Client: The target is a 4a-hydroxytetrahydrobiopterin dehydratase from Paracoccaceae: MTAVCLPCSEATPRLVPDDCRARMGGLHSDWVLDPAATCITRSFAFKGFAKPVQLANLCAWYAEKSGHHPDIAFGWGYARVTYTTHEIGGLSEVDFATAEGLDRLLA

The starting binder is a nanobody: QVQLQESGGGLVQAGGSLRLSCAASGNTSSIDSDGWYRQAPGKEREFVAGIKGGRTAYADSVKGRFTISRDNAKNTVYLQMNSLKPEDTAVYYCAAFTIRYVKIYWGQGTQVTVSS

Computed backbone of the complex, before any changes:
Amino acid sequence: MTAVCLPCSEATPRLVPDDCRARMGGLHSDWVLDPAATCITRSFAFKGFAKPVQLANLCAWYAEKSGHHPDIAFGWGYARVTYTTHEIGGLSEVDFATAEGLDRLLA
Amino acid sequence: QVQLQESGGGLVQAGGSLRLSCAASGNTSSIDSDGWYRQAPGKEREFVAGIKGGRTAYADSVKGRFTISRDNAKNTVYLQMNSLKPEDTAVYYCAAFTIRYVKIYWGQGTQVTVSS
């Protein structure tokens, strides 16, 4: 598993929305780019609560290893993972690289 | 469900201004970000402007001429369009994203026509 970033900062290059849209093709089809091109989000459906908790823990572990942390939400029947680069209020290369790495981990 | 309704389109001469509005109704507290897109005849729908939490982004072709803003009390997003050019002629669509449901809602569109 490849570490995906140096720590992001206000100087981290922001991807323009057309570039974000183009890069969605390299991700699992369940990732959704918001219309403001500020984040990418994937929702997972499960039965029960145990698998959502397991996914959340996996994503937390992966975030520590990769150095780029998503927002993670979960509850009975679902988990949701959102990548963004908070320092710039938008998306950067690291968001897409990290999401791609998560896709490989879950494949 | 979120319903979006655009208004404010019309015919305007080059160099003129228009302000588009996008009123949201339904489960509006679930909206996390908003955007404006446009589609000219024979072209793909393209990004114009986006807003989330006070931060904005613009397509290069409109930067400096268009301003997106949001009135949270009215659940309405605006696109102020100044220095309009004939190439801005398109149907303009507003969009809203709900992160909880991972869903994008679209308005029906409003026509903007810029004549020389």

Where do they meet?

Consultant: Mainly at the target loop from V32 to C39. Binder F97 lies against target V32, D34 and P35, while binder S33 hydrogen-bonds to that D34. The CDR3 loop reaches strand residues T41, S43, R80 and T82, and the framework meets helix residues P17 and R21. Numbering is sequential along each chain, with no antibody scheme. All structures and outcomes here are computed, and none is confirmed by experiment.

Client: What does K52F do? In CDR2, K52 rests against target T38.

Consultant: Predicted affinity falls sharply, and the binder cannot be placed reliably. A rigid aromatic ring may suit this polar loop edge less well than a flexible lysine.

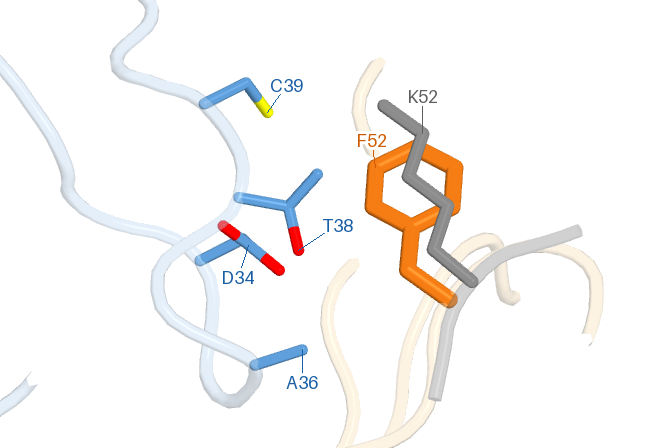
K52F beside target D34, A36, T38 and C39, with the old side chain gray, the new one orange and target residues blue. Each close-up shows one of several predicted models, with close polar atoms joined by dashes; the discussion ignores those that don't recur across predictions.

Client: And K52S+F97W? These change the lysine on target T38 and the CDR3 phenylalanine on target V32, D34 and P35.

Consultant: The pair is predicted to be strongly deleterious. No dependable pose emerges, so lost reach at 52 and added bulk at 97 are both possible causes.

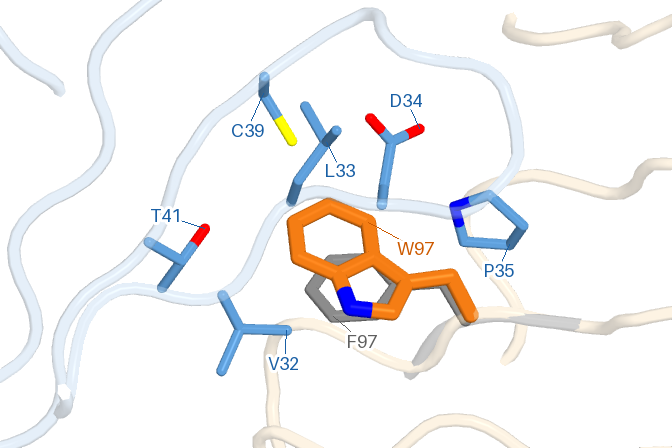
F97W laid onto the earlier pose, near target V32, D34, P35 and T41.

Client: What about T98S+I99L in CDR3? T98 has no consistent contact, while I99 touches target T82 and makes a backbone hydrogen bond to R80.

Consultant: Predicted affinity rises, and this candidate becomes the current lead. L99 lies against target T41 and R80, while S98 remains uninvolved. Leucine's shape may fit the strand surface better, although neither substitution is tested alone.

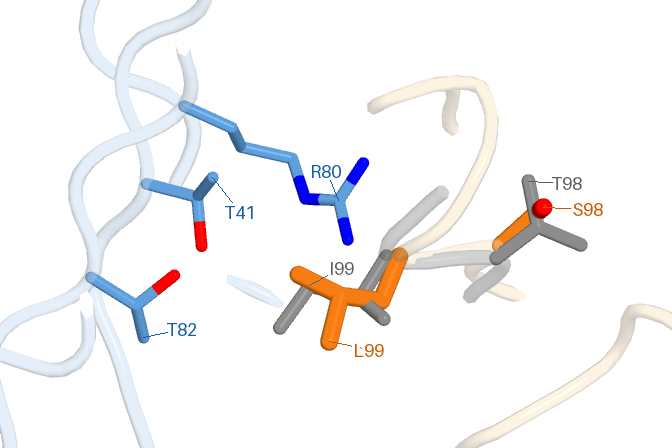
I99L and T98S with target T41, R80 and T82.

Client: How does A57I fare? This CDR2 alanine only grazes target R14 and A36.

Consultant: Predicted affinity increases greatly, so A57I joins the current lead. I57 settles against target R14 and P17. The larger hydrophobic side chain probably spans a gap, reaching the proline ring and the nonpolar stretch of the arginine.

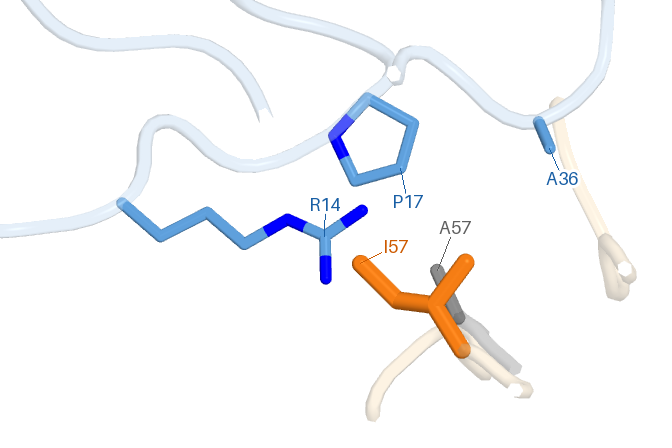
A57I with target R14, P17 and A36.

Client: The binder has its own D34, in CDR1, lightly touching target P35 and A36. What follows from D34S?

Consultant: It is predicted to be neutral and is not kept. Serine makes the same faint contacts, suggesting that the charge here matters little.

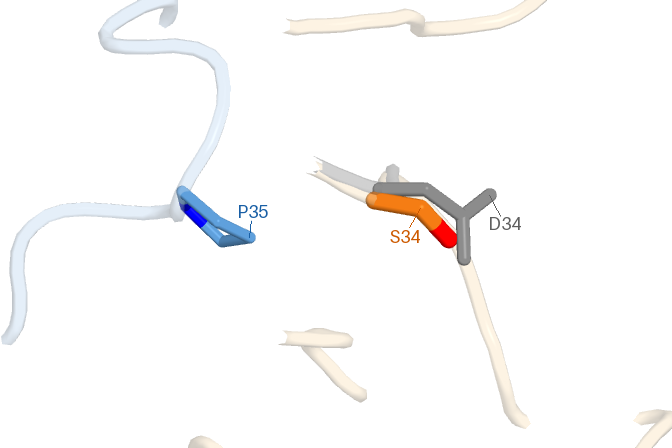
Binder D34S beside target P35.

Client: Consider K52S+L99H+V102S. On the target, K52 touches T38, L99 touches T41 and R80, and V102 of CDR3 covers V32, T41, S43 and R80.

Consultant: Predicted affinity decreases steeply. S52 only skims the target loop, H99 sits against target C39, and S102 hydrogen-bonds to target S43. That bond probably cannot repay the loss of nonpolar packing, though any of the three changes could contribute.

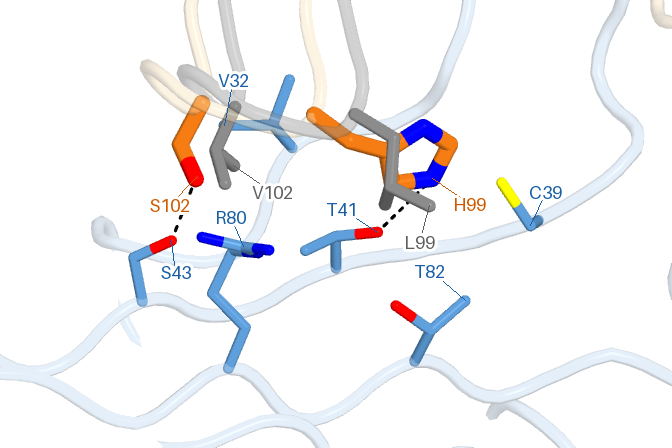
V102S and L99H with target V32, C39, T41, S43 and R80.

Client: What happens with I57N+F97W? I57 lies on target R14 and P17, and F97 on target V32, D34 and P35.

Consultant: Predicted affinity falls a long way, and the binder's position becomes uncertain. Polar asparagine may forfeit the hydrophobic fit at 57, and tryptophan may crowd the loop.

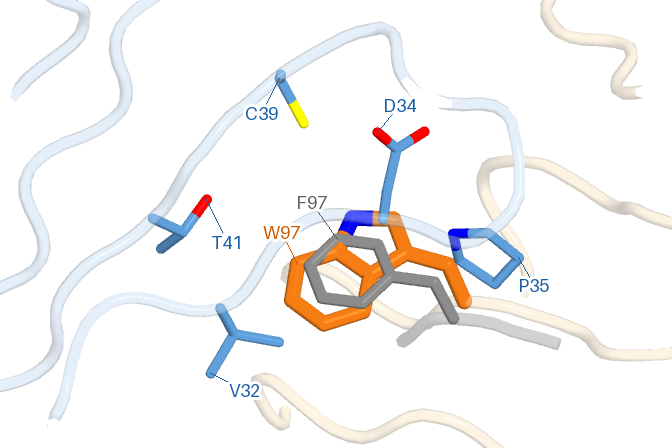
F97W with target V32, D34, P35, C39 and T41.

Client: And D34S+R100Q+I104V? Binder D34 brushes target P35 and A36. In CDR3, R100 now brushes target R80, and I104 rests on target V32.

Consultant: This is predicted to be beneficial, and all three enter the current lead. V104 rests on target P35, S34 and Q100 stay peripheral, and L99 loses target T41. Since D34S alone is neutral, the gain may come from removing a positive charge near R80 or from the smaller residue at 104.

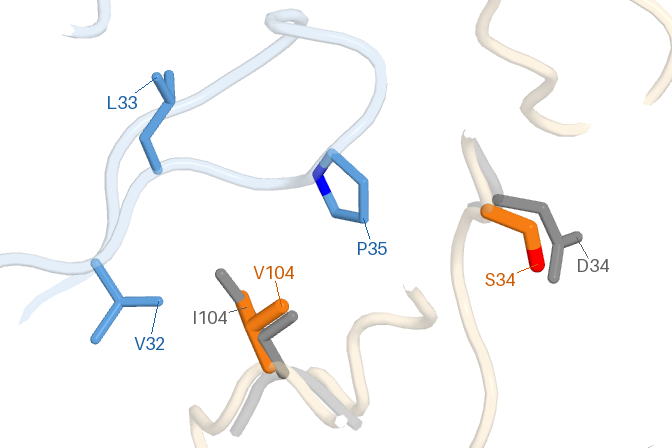
I104V and D34S with target V32, L33 and P35.

Client: What of S33F+G50D+I57V? S33 in CDR1 hydrogen-bonds to target D34, G50 in CDR2 grazes target A36, and I57 contacts target R14 and P17.

Consultant: The combination is predicted to be highly deleterious, with no trustworthy pose. Phenylalanine lacks serine's hydroxyl, aspartate adds bulk and charge, and valine has less reach. Each is a plausible cost.

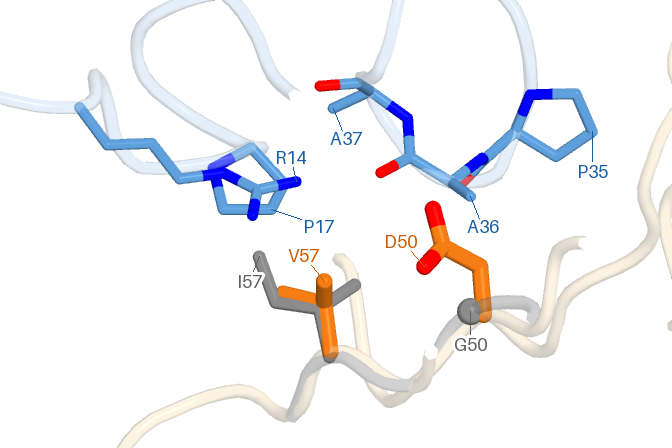
I57V and G50D laid onto the earlier pose, near target R14, P17 and A36.

Client: How about I51G+I57V+F97L? I51 in CDR2 skims target A36, I57 meets target R14 and P17, and F97 covers target V32, D34 and P35.

Consultant: Predicted affinity decreases sharply. The binder shifts, V57 loses P17, L97 loses V32, and K52 comes away from target T38. The smaller side chains probably underfill the interface, and glycine may loosen CDR2.

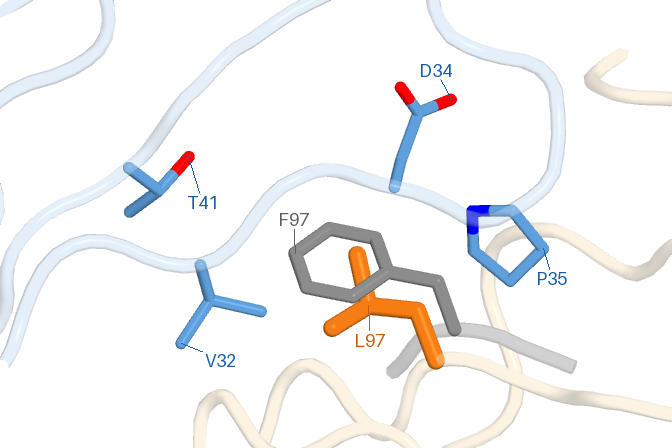
F97L with target V32, D34, P35 and T41.

Client: What does K52R+I57L+Q100E give? K52 touches target T38, I57 touches target R14 and P17, and Q100 just reaches target R80.

Consultant: Predicted affinity falls. All three keep their partners, and R52 even adds a hydrogen bond to T38, so the contacts do not explain the decline. E100 stays at the fringe of R80 despite its opposite charge.

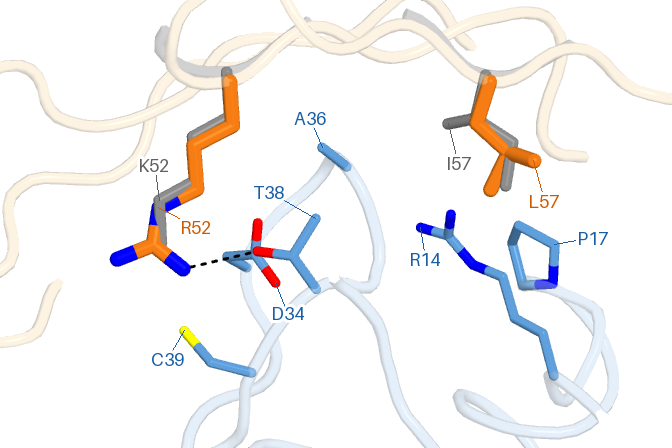
I57L and K52R with target R14, P17 and T38.

Client: And I51L alone, where the isoleucine makes glancing contact with target A36?

Consultant: Predicted affinity is essentially unchanged, and the current lead stands. Leucine touches A36 just as lightly, as might be expected for a conservative swap at a marginal position.

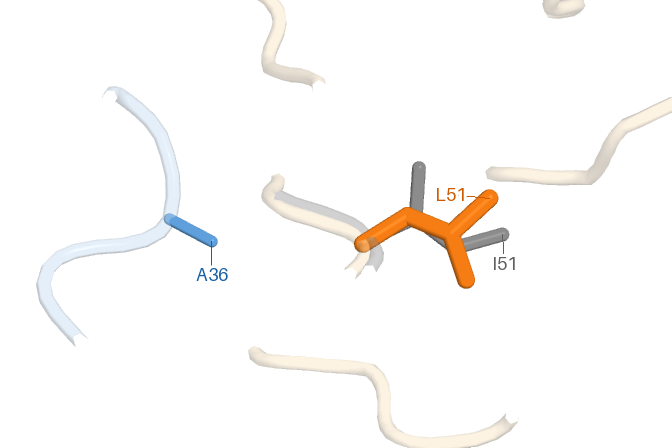
I51L beside target A36.

Client: Take S33K+S34Q+I57L. S33 hydrogen-bonds to target D34, S34 brushes target P35 and A36, and I57 rests on target R14 and P17.

Consultant: Predicted affinity falls steeply, leaving no reliable pose. Lysine might seem a natural partner for aspartate, but there may be room only for a short side chain at 33. The other substitutions could share the blame.

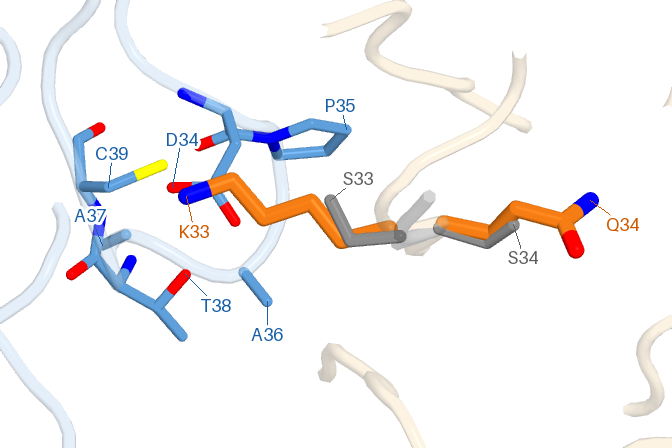
S33K and S34Q laid onto the earlier pose, near target D34, P35 and A36.

Client: What about S33F+F97D? Both original residues engage target D34, and F97 also covers target V32 and P35.

Consultant: This candidate is predicted to be severely deleterious, and its placement is unresolved. It removes a hydroxyl and an aromatic surface together, and the new aspartate could repel target D34.

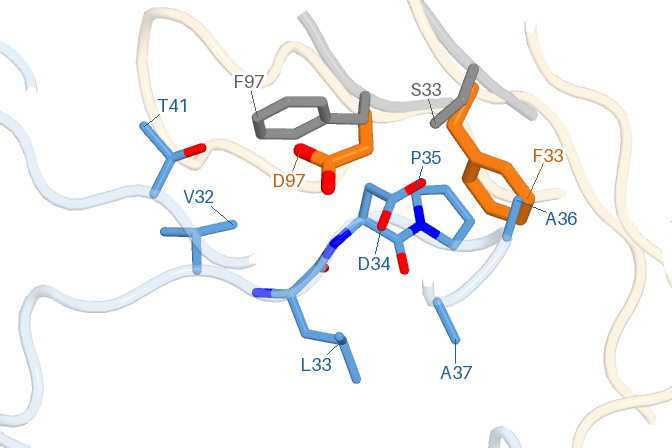
F97D and S33F laid onto the earlier pose, near target V32, D34 and P35.

Client: What does F97W do by itself, replacing the ring on target V32, D34 and P35?

Consultant: Predicted affinity decreases greatly. Yet W97 keeps those partners and adds target C39 and T41, while L99 regains T41. The contacts alone do not explain this, though the larger ring may strain the fit. F97W could therefore account for much of the loss in the earlier pairs containing it.

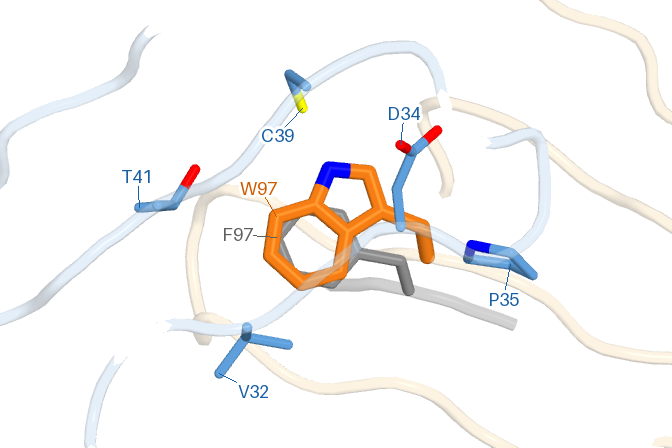
F97W among target V32, D34, P35, C39 and T41.

Client: And K52S+A96R+F97R? K52 meets target T38, A96 in CDR3 grazes target P35, and F97 lies across target V32, D34 and P35.

Consultant: Predicted affinity falls heavily. The binder adopts a different pose, with S52 on target S9, R96 skimming target L6, and R97 against target G67, hydrogen-bonded to its backbone. The long, charged arginines probably fit poorly around P35.

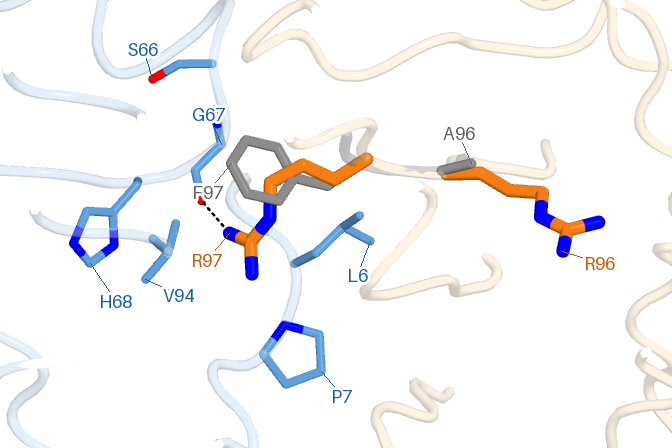
F97R and A96R near target L6 and G67, with the old binder laid onto the new pose.

Client: How does S34N+A95F do? S34 lightly touches target P35 and A36, and A95 in CDR3 sits against P35.

Consultant: It is predicted to be neutral, so the current lead stays. F95 covers P35 and A36, and N34 grazes only A36. Binder W106 gains target P35 and L99 gains target T41, while F97 trades target V32 for C39. The gains may be offset by that trade.

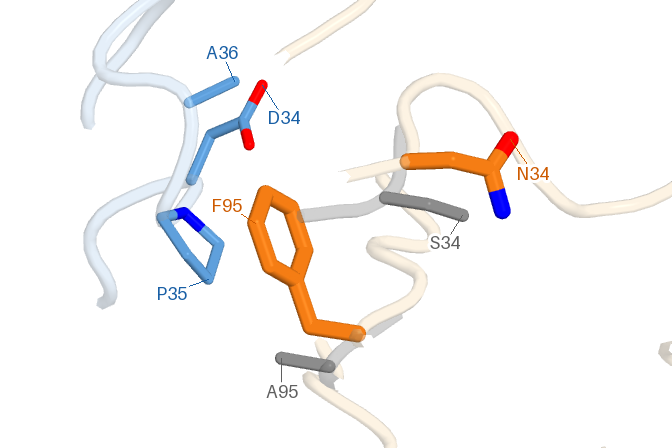
A95F and S34N with target D34, P35 and A36.

Client: What about S33K+S34Q+L99Y? S33 hydrogen-bonds to target D34, S34 skims target P35 and A36, and L99 leans on target R80.

Consultant: Predicted affinity decreases sharply, and no pose is dependable. S33K+S34Q also appears in an earlier large loss, which casts suspicion on that pair without clearing L99Y.

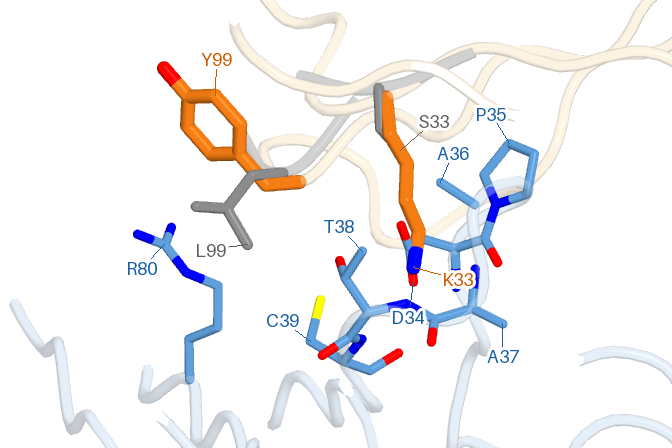
S33K and L99Y laid onto the earlier pose, near target D34, T38 and R80.

Client: Which design comes out best overall?

Consultant: The one carrying D34S+A57I+T98S+I99L+R100Q+I104V: QVQLQESGGGLVQAGGSLRLSCAASGNTSSIDSSGWYRQAPGKEREFVAGIKGGRTIYADSVKGRFTISRDNAKNTVYLQMNSLKPEDTAVYYCAAFSLQYVKVYWGQGTQVTVSS

Its predicted affinity is far above that of the start, and its interface is modelled with confidence.

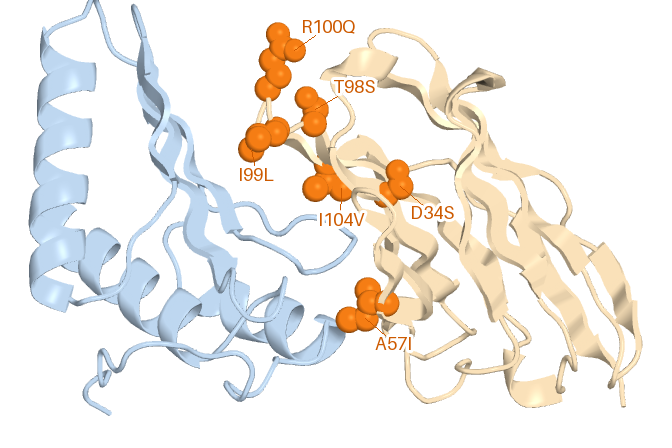
The final complex, with the target pale blue, the binder pale orange and side chains that differ from the start as orange spheres.

Client: So what does this target want from a binder?

Consultant: The predictions favor close, mostly nonpolar packing around target V32, D34 and P35. Phenylalanine suits binder position 97 best among the residues tried, with Y37, A95 and V104 also surrounding P35. They favor isoleucine at 57 against target R14 and P17, the one large gain traceable to a single substitution. The framework adds F47 on P17 and hydrogen bonds from its backbone to target D18 and R21.

On the target strands, medium hydrophobic residues such as binder L99 and V102 appear preferred, and a small hydrogen-bonding serine at 33 appears to suit target D34, though that evidence comes from combined substitutions. Lysine at 52, against target T38, is worth keeping. Binder positions 34 and 51 tolerate modest changes.

The predictions argue against tryptophan at 97 and phenylalanine at 52. Less directly, they disfavor bulk at 33, charge at 33 or 97, and smaller or polar residues at 57, 97 and 102. Fit appears to matter most, since added contacts or a new hydrogen bond do not reliably raise predicted affinity.